Designing a minibinder for a glycerol acyltransferase

The target is a glycerol acyltransferase from the Telluria group: MDDYLQRPEALPTLRQRAALRVLQLFGWKVYFKPLPGPHGIAVIYPHTSNWDFPIGMVAKWALDTPFRWLAKDTLFRGAMGRLMRYWGGIAVDRRAPMGATRQLAQQILKEDWCWVGITPEGTRGYRPHWKSGFYHLAQTANVPMLLVSFDYRKKELRLTETLQPSGDIERDMDTIRAVYRDVTALYPENAAPIVLASKDDKDAERKRA

The starting binder has 73 residues and two helices: DEEDEEELERRLRKLFIKLMELMHEIWKRAADSDGDGGLNPKEAERQAKRYEKQVDRVMKLLEKIEREEAERQ

Co-folded model of the target and the binder:
């Protein structure tokens, strides 16, 4: 049964009620189930629009669920950095070696509650594949993944489906593809196909870097 | 009393919508800075201050509404 937040008056705080009413004015529905634990990775897909951010922020206020999110470290400089951190951002150096994944996993588990949003596409423009870092982080931290979807055709933000990494990444990717099968991005031509980079793709990217 | 409560809620909604629009504009310019242009340091400071001021307005109105509800009890 897919229930969504429909009645703002049923929410316990004025802030939550106001946030939900605002989403409803923009036509958005929010589907949410209790999270399976205090730590996890929120996989966010498709990510083709800058509207994903304000919609997601207001949704987390309506849910009273303080999701964090990862972004490149260049966004965290000066006054913009103060604002990004206030919004829940965590700076990452995308050049960092595998030790950065372990450090981030330790940071997630150190906090009493931490769910971190990651966009596996890495950009709002077209990519022919997903990056695999989200999976390796979830596996390293031994936490579930929440499969978050922004459907702009239906105007549905769905935070209901979870997946514990099984160790068989291709089987887990099959499950992920099934969850996102009918989800429509704002700019569908820019949504990455739900496939991981091959070794040949990674080698080509390293030569260009 | 009902009109006052409706007025406060309407004001709160309006402030939230403005906050979302500001958030979208700041995020769009910041996220698009990688190779496409972006906010210089002075503009980034100005936009961060605009956002912080708008958040303060929302929080103050929320506090007022919550205080008035508590006094009715």
């Amino acid at each position: 049964m897919d229930d969504y937040l429909q009645r703002p008056e049923a929410l316990p705080t004025l802030r939550q009620r106001a946030a939900l009413r605002v989403l409803q004015l923009f036509g958005w529905k929010v589907y949410f189930k209790p999270l399976p634990g205090p730590h996890g990775i929120a996989v966010i897909y498709p990510h083709t629009s800058n509207w994903d951010f304000p919609i997601g922020m207001v949704a987390k206020w309506a849910l009273d669920t303080p999701f964090r999110w990862l972004a490149k470290d260049t966004l965290f400089r000066g006054a913009m950095g103060r604002l990004m951190r206030y919004w829940g951002g965590i700076a990452v150096d995308r050049r960092a070696p595998m030790g950065a994944t372990r450090q981030l996993a330790q940071q997630i588990l150190k906090e009493d509650w931490c769910w971190v949003g990651i966009t596996p596409e890495g950009t709002r423009g077209y990519r022919p594949h997903w990056k695999s870092g989200f999976y390796h982080l979830a596996q390293t931290a031994n936490v579930p993944m929440l499969l978050v979807s922004f459907d702009y055709r239906k105007k549905e933000l769905r935070l209901t489906e979870t997946l514990q990494p099984s160790g068989d990444i291709e089987r887990d990717m099959d499950t992920i593809r099934a969850v996102y099968r009918d989800v429509t991005a704002l700019y569908p031509e820019n949504a990455a196909p739900i496939v991981l980079a091959s070794k040949d793709d990674k080698d080509a990217e390293r030569k260009r870097a | 009393d009902e009109e006052d409560e409706e007025e406060l809620e309407r004001r709160l909604r309006k402030l939230f919508i403005k906050l979302m629009e500001l958030m979208h504009e700041i995020w769009k310019r910041a996220a698009d800075s990688d190779g496409d242009g972006g906010l210089n340091p002075k503009e980034a400071e100005r936009q961060a201050k605009r956002y912080e001021k708008q958040v303060d307005r929302v929080m103050k109105l929320l506090e007022k509404i919550e205080r008035e509800e508590a006094e009715r009890q």

The site is largely helical and hydrophobic. It takes in the target's L14 to F26, including the charged R15, R17 and R21; a stretch from N50 to W61, rich in aromatic rings; and a patch from L75 to W87. The target's K72 and R124 add further positive charge. All structures and binding effects here are computed, not measured, and may be mistaken.

Each variant is built on, and compared with, the current lead, which is the best design so far. Replacements are always in the binder, and the residues they contact belong to the target.

Problem: I65, in the second helix, touches the target's L14. What does I65L do?

Solution: It is predicted to be tolerated, and the starting design stays in the lead. Leucine, similar in size and character, reaches L14 too.

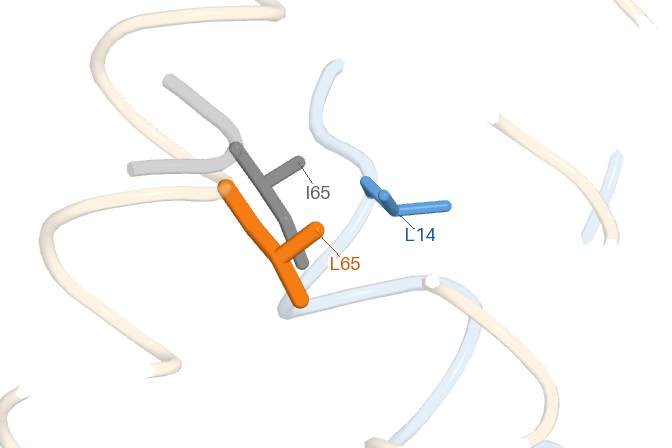
I65L beside the target's L14, with the old side chain in gray, the new one in orange and target residues in blue. These views use one predicted model apiece and draw its polar contacts as dashes; the discussion ignores those that don't recur across predictions.

Problem: M23, in the first helix, sits among the target's F53, P54, M57, W61 and W87. How does M23Y fare?

Solution: The predicted effect is strongly negative, and no reliable complex emerges. A rigid ring with a hydroxyl probably cannot fit a hydrophobic pocket as flexible methionine does.

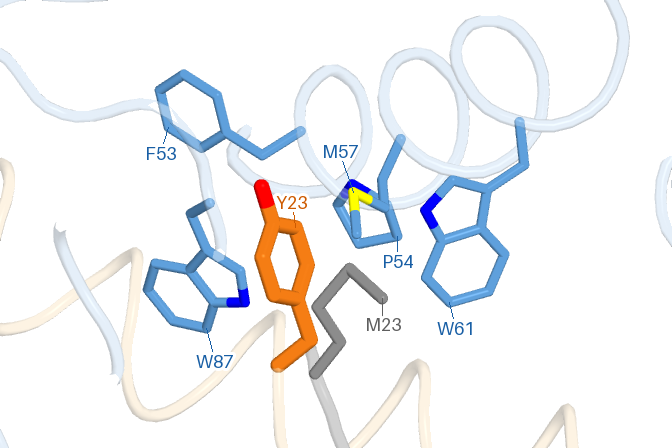
M23Y with the target's F53, P54, M57, W61 and W87.

Problem: I26 lies against the target's M80, L83 and W87. What happens with I26K?

Solution: It is expected to reduce affinity sharply, leaving the binder's placement uncertain. Burying a charge among these nonpolar side chains is likely to be costly.

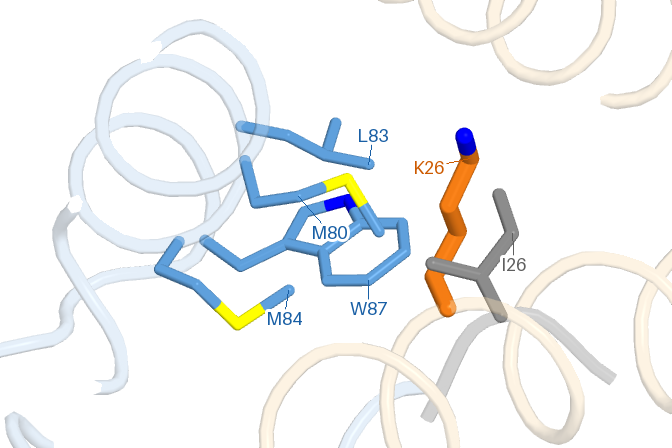
I26K with the target's M80, L83, M84 and W87.

Problem: M23 fills its pocket, H24 touches the target's N50 and hydrogen-bonds to W51, Y51 meets L83, Y86 and W87, and E52 grazes R82. What comes of combining M23L, H24G, Y51R and E52L?

Solution: The set is predicted to be very damaging, with no dependable pose. Glycine removes a side chain and can loosen a helix, while arginine brings charge to a hydrophobic patch, but no one replacement can be blamed.

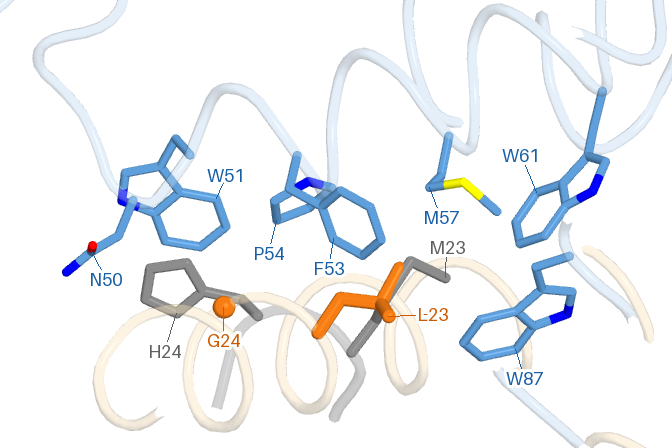
M23L and H24G with the target's N50, W51, F53, P54, M57, W61 and W87.

Problem: W27 spans the target's N50, F53, W69, L75 and M84. What is the effect of W27S?

Solution: It is predicted to be advantageous, and the variant becomes the current lead. Serine stays against N50, and its backbone hydrogen-bonds to R124. Despite its broad contact, tryptophan may have been too bulky for the helix to settle here.

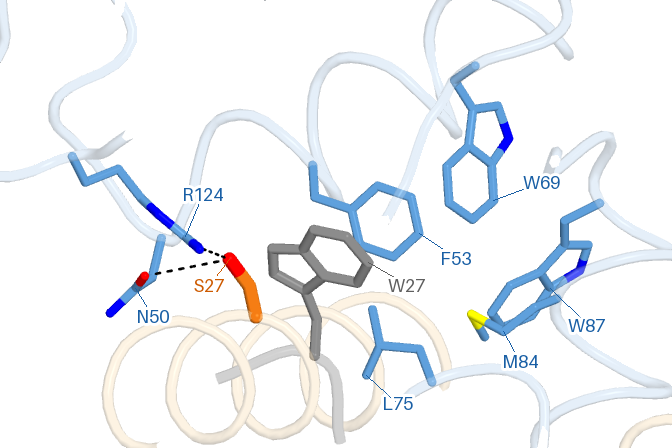
W27S with the target's N50, F53, W69, L75, M84, W87 and R124.

Problem: M59 now rests on the target's L83 and Y86. Does M59T make a difference?

Solution: The predicted effect is neutral, so it is not kept. Threonine only brushes L83, suggesting that these contacts matter little at this stage.

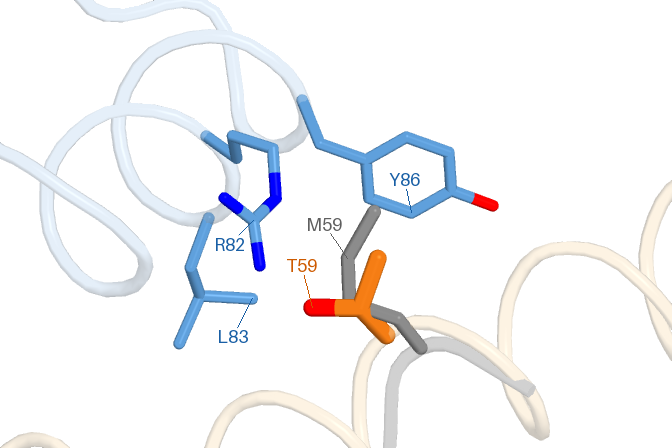
M59T with the target's R82, L83 and Y86.

Problem: L12 touches the target's L14 and A18; F16 meets R15, A18, A19 and W61; V55 meets A79 and L83; and E63 has no lasting partner. How do L12Y, F16L, V55A and E63H fare together?

Solution: They are expected to enhance affinity greatly, and all enter the current lead. Y12 adds R15, L16 trades R15 for V22, A55 lies against W87, and H63 rests on Y86 with a hydrogen bond. Elsewhere, the binder's E69 gains a salt bridge to R17. Redistributing bulk may seat both helices better, though the credit belongs to the group.

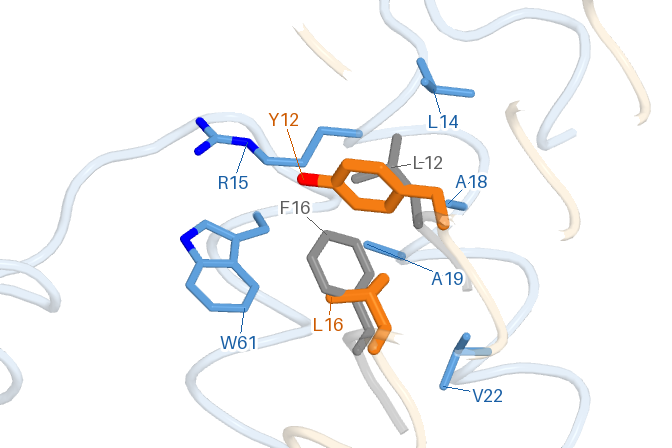
F16L and L12Y with the target's L14, R15, A18, A19, V22 and W61.

Problem: E52 now lies against the target's A79 and M80. What does E52Q change?

Solution: The predicted effect is positive, making this the current lead. Glutamine keeps both neighbors and adds L83. A neutral amide is probably easier than a carboxylate to place against this nonpolar surface.

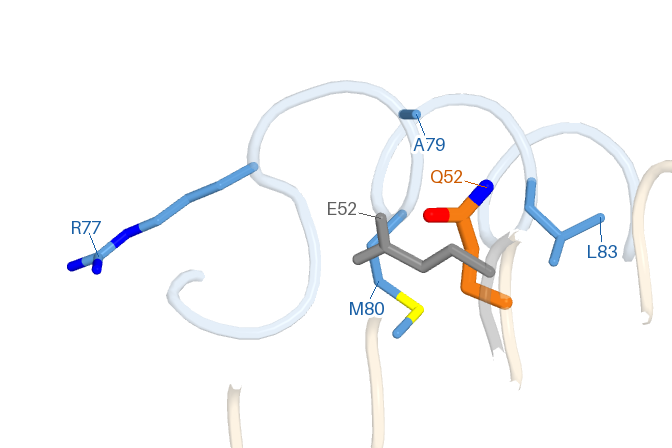
E52Q with the target's R77, A79, M80 and L83.

Problem: A48 makes only a glancing contact with the target's M80. What follows from A48D?

Solution: It is predicted to be highly damaging. Aspartate forms a salt bridge with R77, but the binder's Q52 loses A79 and L83, and its I17 loses F26. The new pairing may pull the binder away from a better fit.

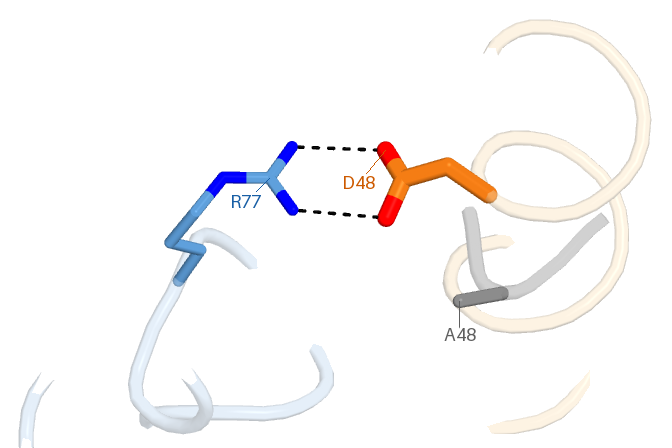
A48D near the target's R77, with the old binder overlaid on the new pose.

Problem: M20 nestles against the target's P54, I55 and V58. How does M20F compare?

Solution: It is predicted to be tolerated, and the lead stands. The ring also reaches F26 and W51, but the binder's I17 loses F26 and its S27 loses a hydrogen bond to N50. Gains and losses may cancel.

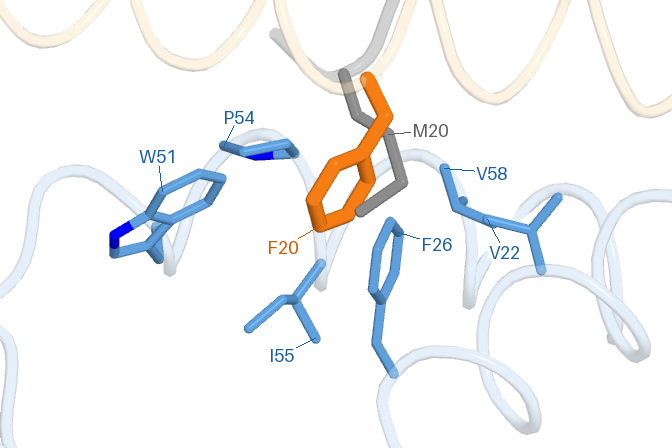
M20F with the target's V22, F26, W51, P54, I55 and V58.

Problem: H24 hydrogen-bonds to the target's W51, S27 to N50 and R124, and H63 to Y86, while M59 touches Y86 and W87. What do H24Y, S27A, M59I and H63A do together?

Solution: The predicted effect is neutral, and none is carried forward. Y24 touches N50 and W51, A27 keeps a backbone bond to R124, I59 keeps methionine's neighbors, and A63 loses contact. The lost hydrogen bonds seem dispensable, although the replacements could offset one another.

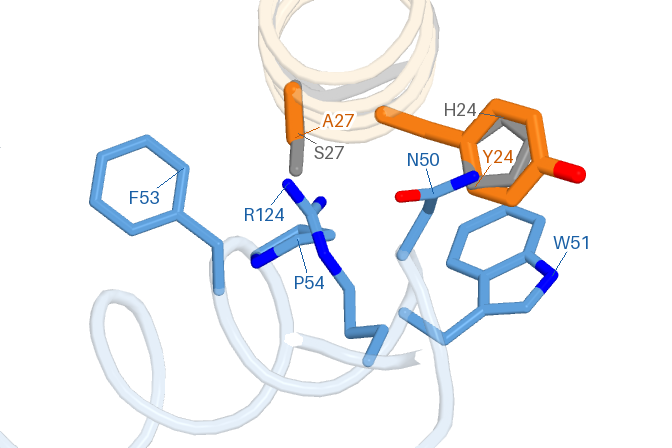
H24Y and S27A with the target's N50, W51, F53, P54 and R124.

Problem: D34 forms a salt bridge with the target's K72. What about D34E?

Solution: Expected affinity hardly changes, so aspartate stays. The longer glutamate merely skims K72, which suggests that the bridge contributes little.

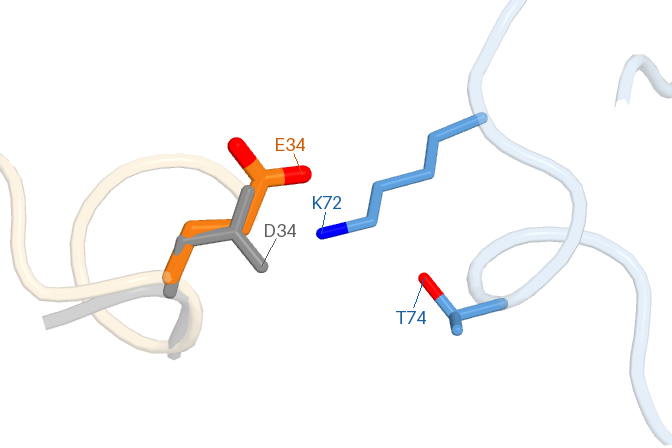
D34E with the target's K72 and T74.

Problem: R13 lies along the target's A18, R21 and V22; L16 meets A18, A19, V22 and W61; M23 fills its pocket; and H63 bonds to Y86. What results from R13A, L16Y, M23P and H63F?

Solution: The predicted effect is severely negative, with no trustworthy binding arrangement. Proline in mid-helix is a natural suspect because it breaks backbone hydrogen bonding, but it is not tested alone.

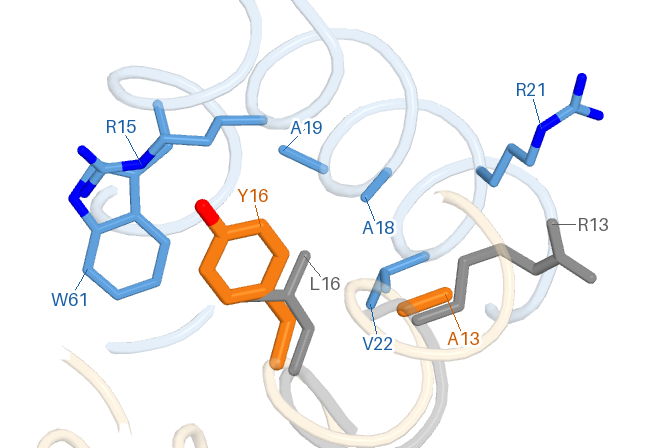
L16Y and R13A with the target's R15, A18, A19, R21, V22 and W61.

Problem: E9 forms salt bridges with the target's R17 and R21, R13 lies close to R21, M23 is in its pocket, and S27 bonds to N50 and R124. How do E9Q, R13F, M23F and S27D fare?

Solution: They are expected to reduce affinity greatly, and the pose becomes uncertain. A ring at position 23 may again fit poorly, though removing a charge at 9 or adding one at 27 could also contribute.

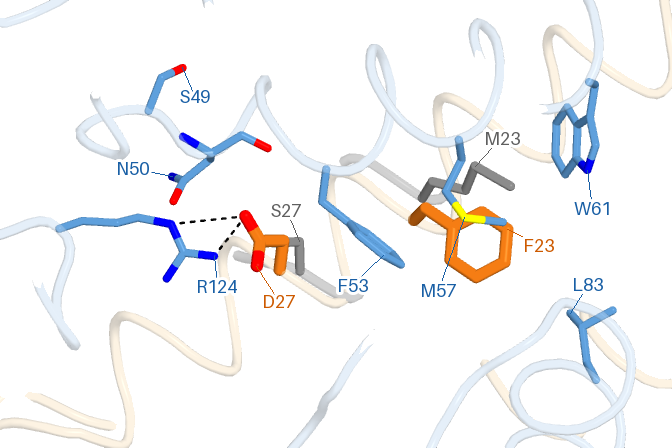
M23F and S27D with the target's S49, N50, F53, M57, W61, L83 and R124.

Problem: Q52 touches the target's A79, M80 and L83. What is the effect of Q52V?

Solution: It is predicted to be tolerated, leaving the lead unchanged. Valine keeps A79 and M80. That fits the idea that shedding glutamate's charge matters more than having an amide.

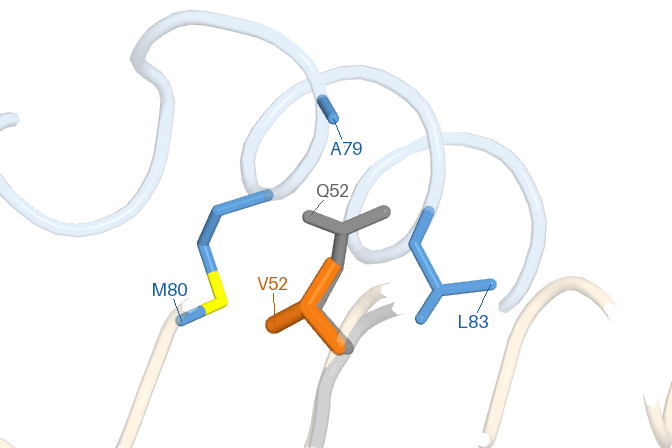
Q52V with the target's A79, M80 and L83.

Problem: Y12 covers the target's L14, R15 and A18. What happens with Y12P?

Solution: It is predicted to be very damaging. Proline retains only L14, and the distant Q52 of the binder loses M80 and L83. A distorted first helix could explain such far-reaching losses.

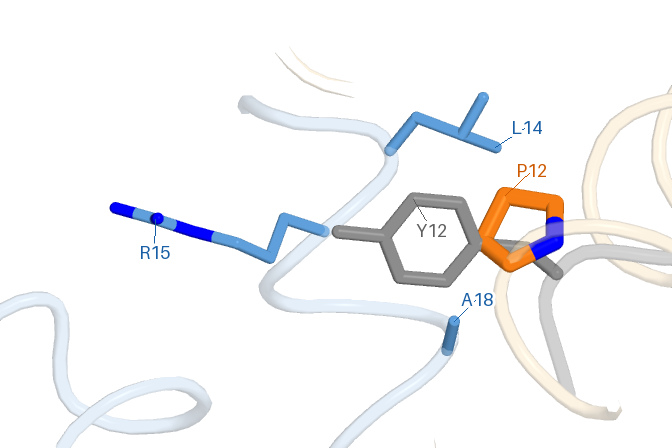
Y12P with the target's L14, R15 and A18.

Problem: M20 contacts the target's P54, I55 and V58. What does M20R do?

Solution: The predicted effect is strongly negative, and no convincing complex forms. This patch accepts methionine or phenylalanine, so arginine's charge is the likely obstacle.

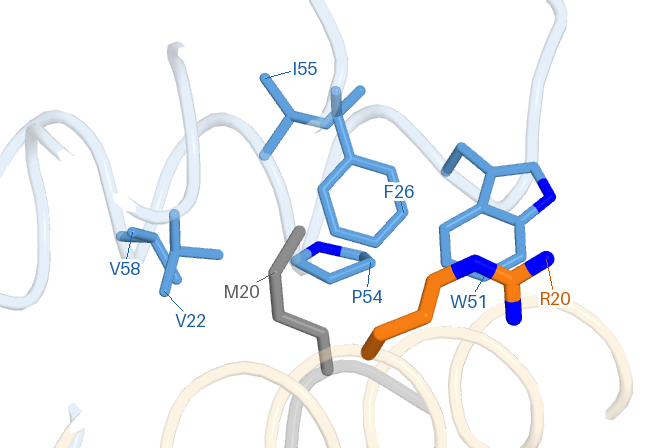
M20R, overlaid on the earlier design's pose, with the target's V22, F26, W51, P54, I55 and V58.

Problem: H24 touches the target's N50 and W51, hydrogen-bonding to the latter. How does H24Y fare alone?

Solution: It is predicted to be tolerated and is not adopted. Tyrosine keeps both neighbors without the hydrogen bond, so a ring against this surface may be enough.

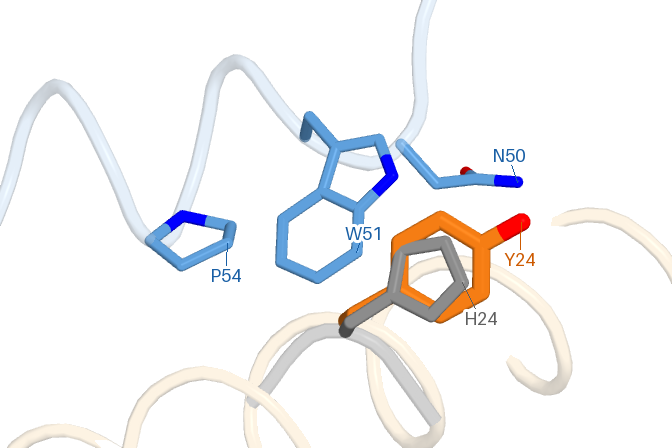
H24Y with the target's N50, W51 and P54.

The best design overall carries L12Y, F16L, W27S, E52Q, V55A and E63H. It is predicted to bind far better than the start, with a confidently modelled interface.

Its sequence is: DEEDEEELERRYRKLLIKLMELMHEISKRAADSDGDGGLNPKEAERQAKRYQKQADRVMKLLHKIEREEAERQ

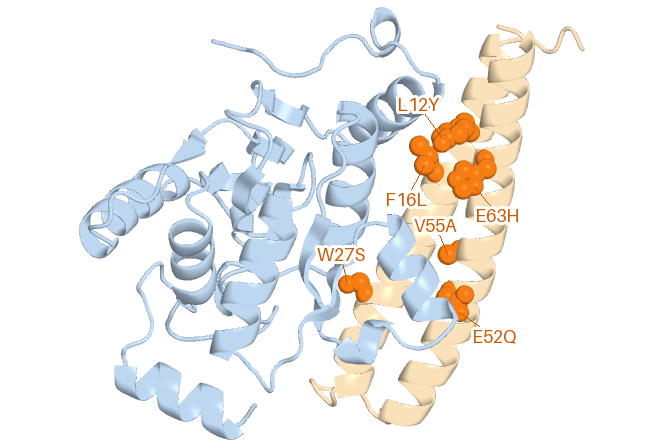
The final complex, with the target in pale blue, the binder in pale orange and side chains that differ from the start as orange spheres.

The predictions favor a hydrophobic face on the binder's first helix, made of L16, I17, L19, M20, M23 and I26. Position 20 accepts methionine or phenylalanine against the target's P54, I55 and V58. Position 23 does best as methionine among the target's F53, M57, W61 and W87, since every variant altering it fares much worse, although only tyrosine is tested alone. Histidine or tyrosine suits position 24, and a small side chain suits 27.

On the second helix, the predictions favor an uncharged residue at 52, facing the target's A79 and M80. Y12, L16, A55 and H63 are supported as a set, while 34, 59 and 65 tolerate the replacements tried. The changes to avoid are positive charge at 20 or 26, aspartate at 48 and proline in the first helix. Extra contacts or a new salt bridge do not by themselves improve predicted binding, and fitting the hydrophobic surface appears to matter more.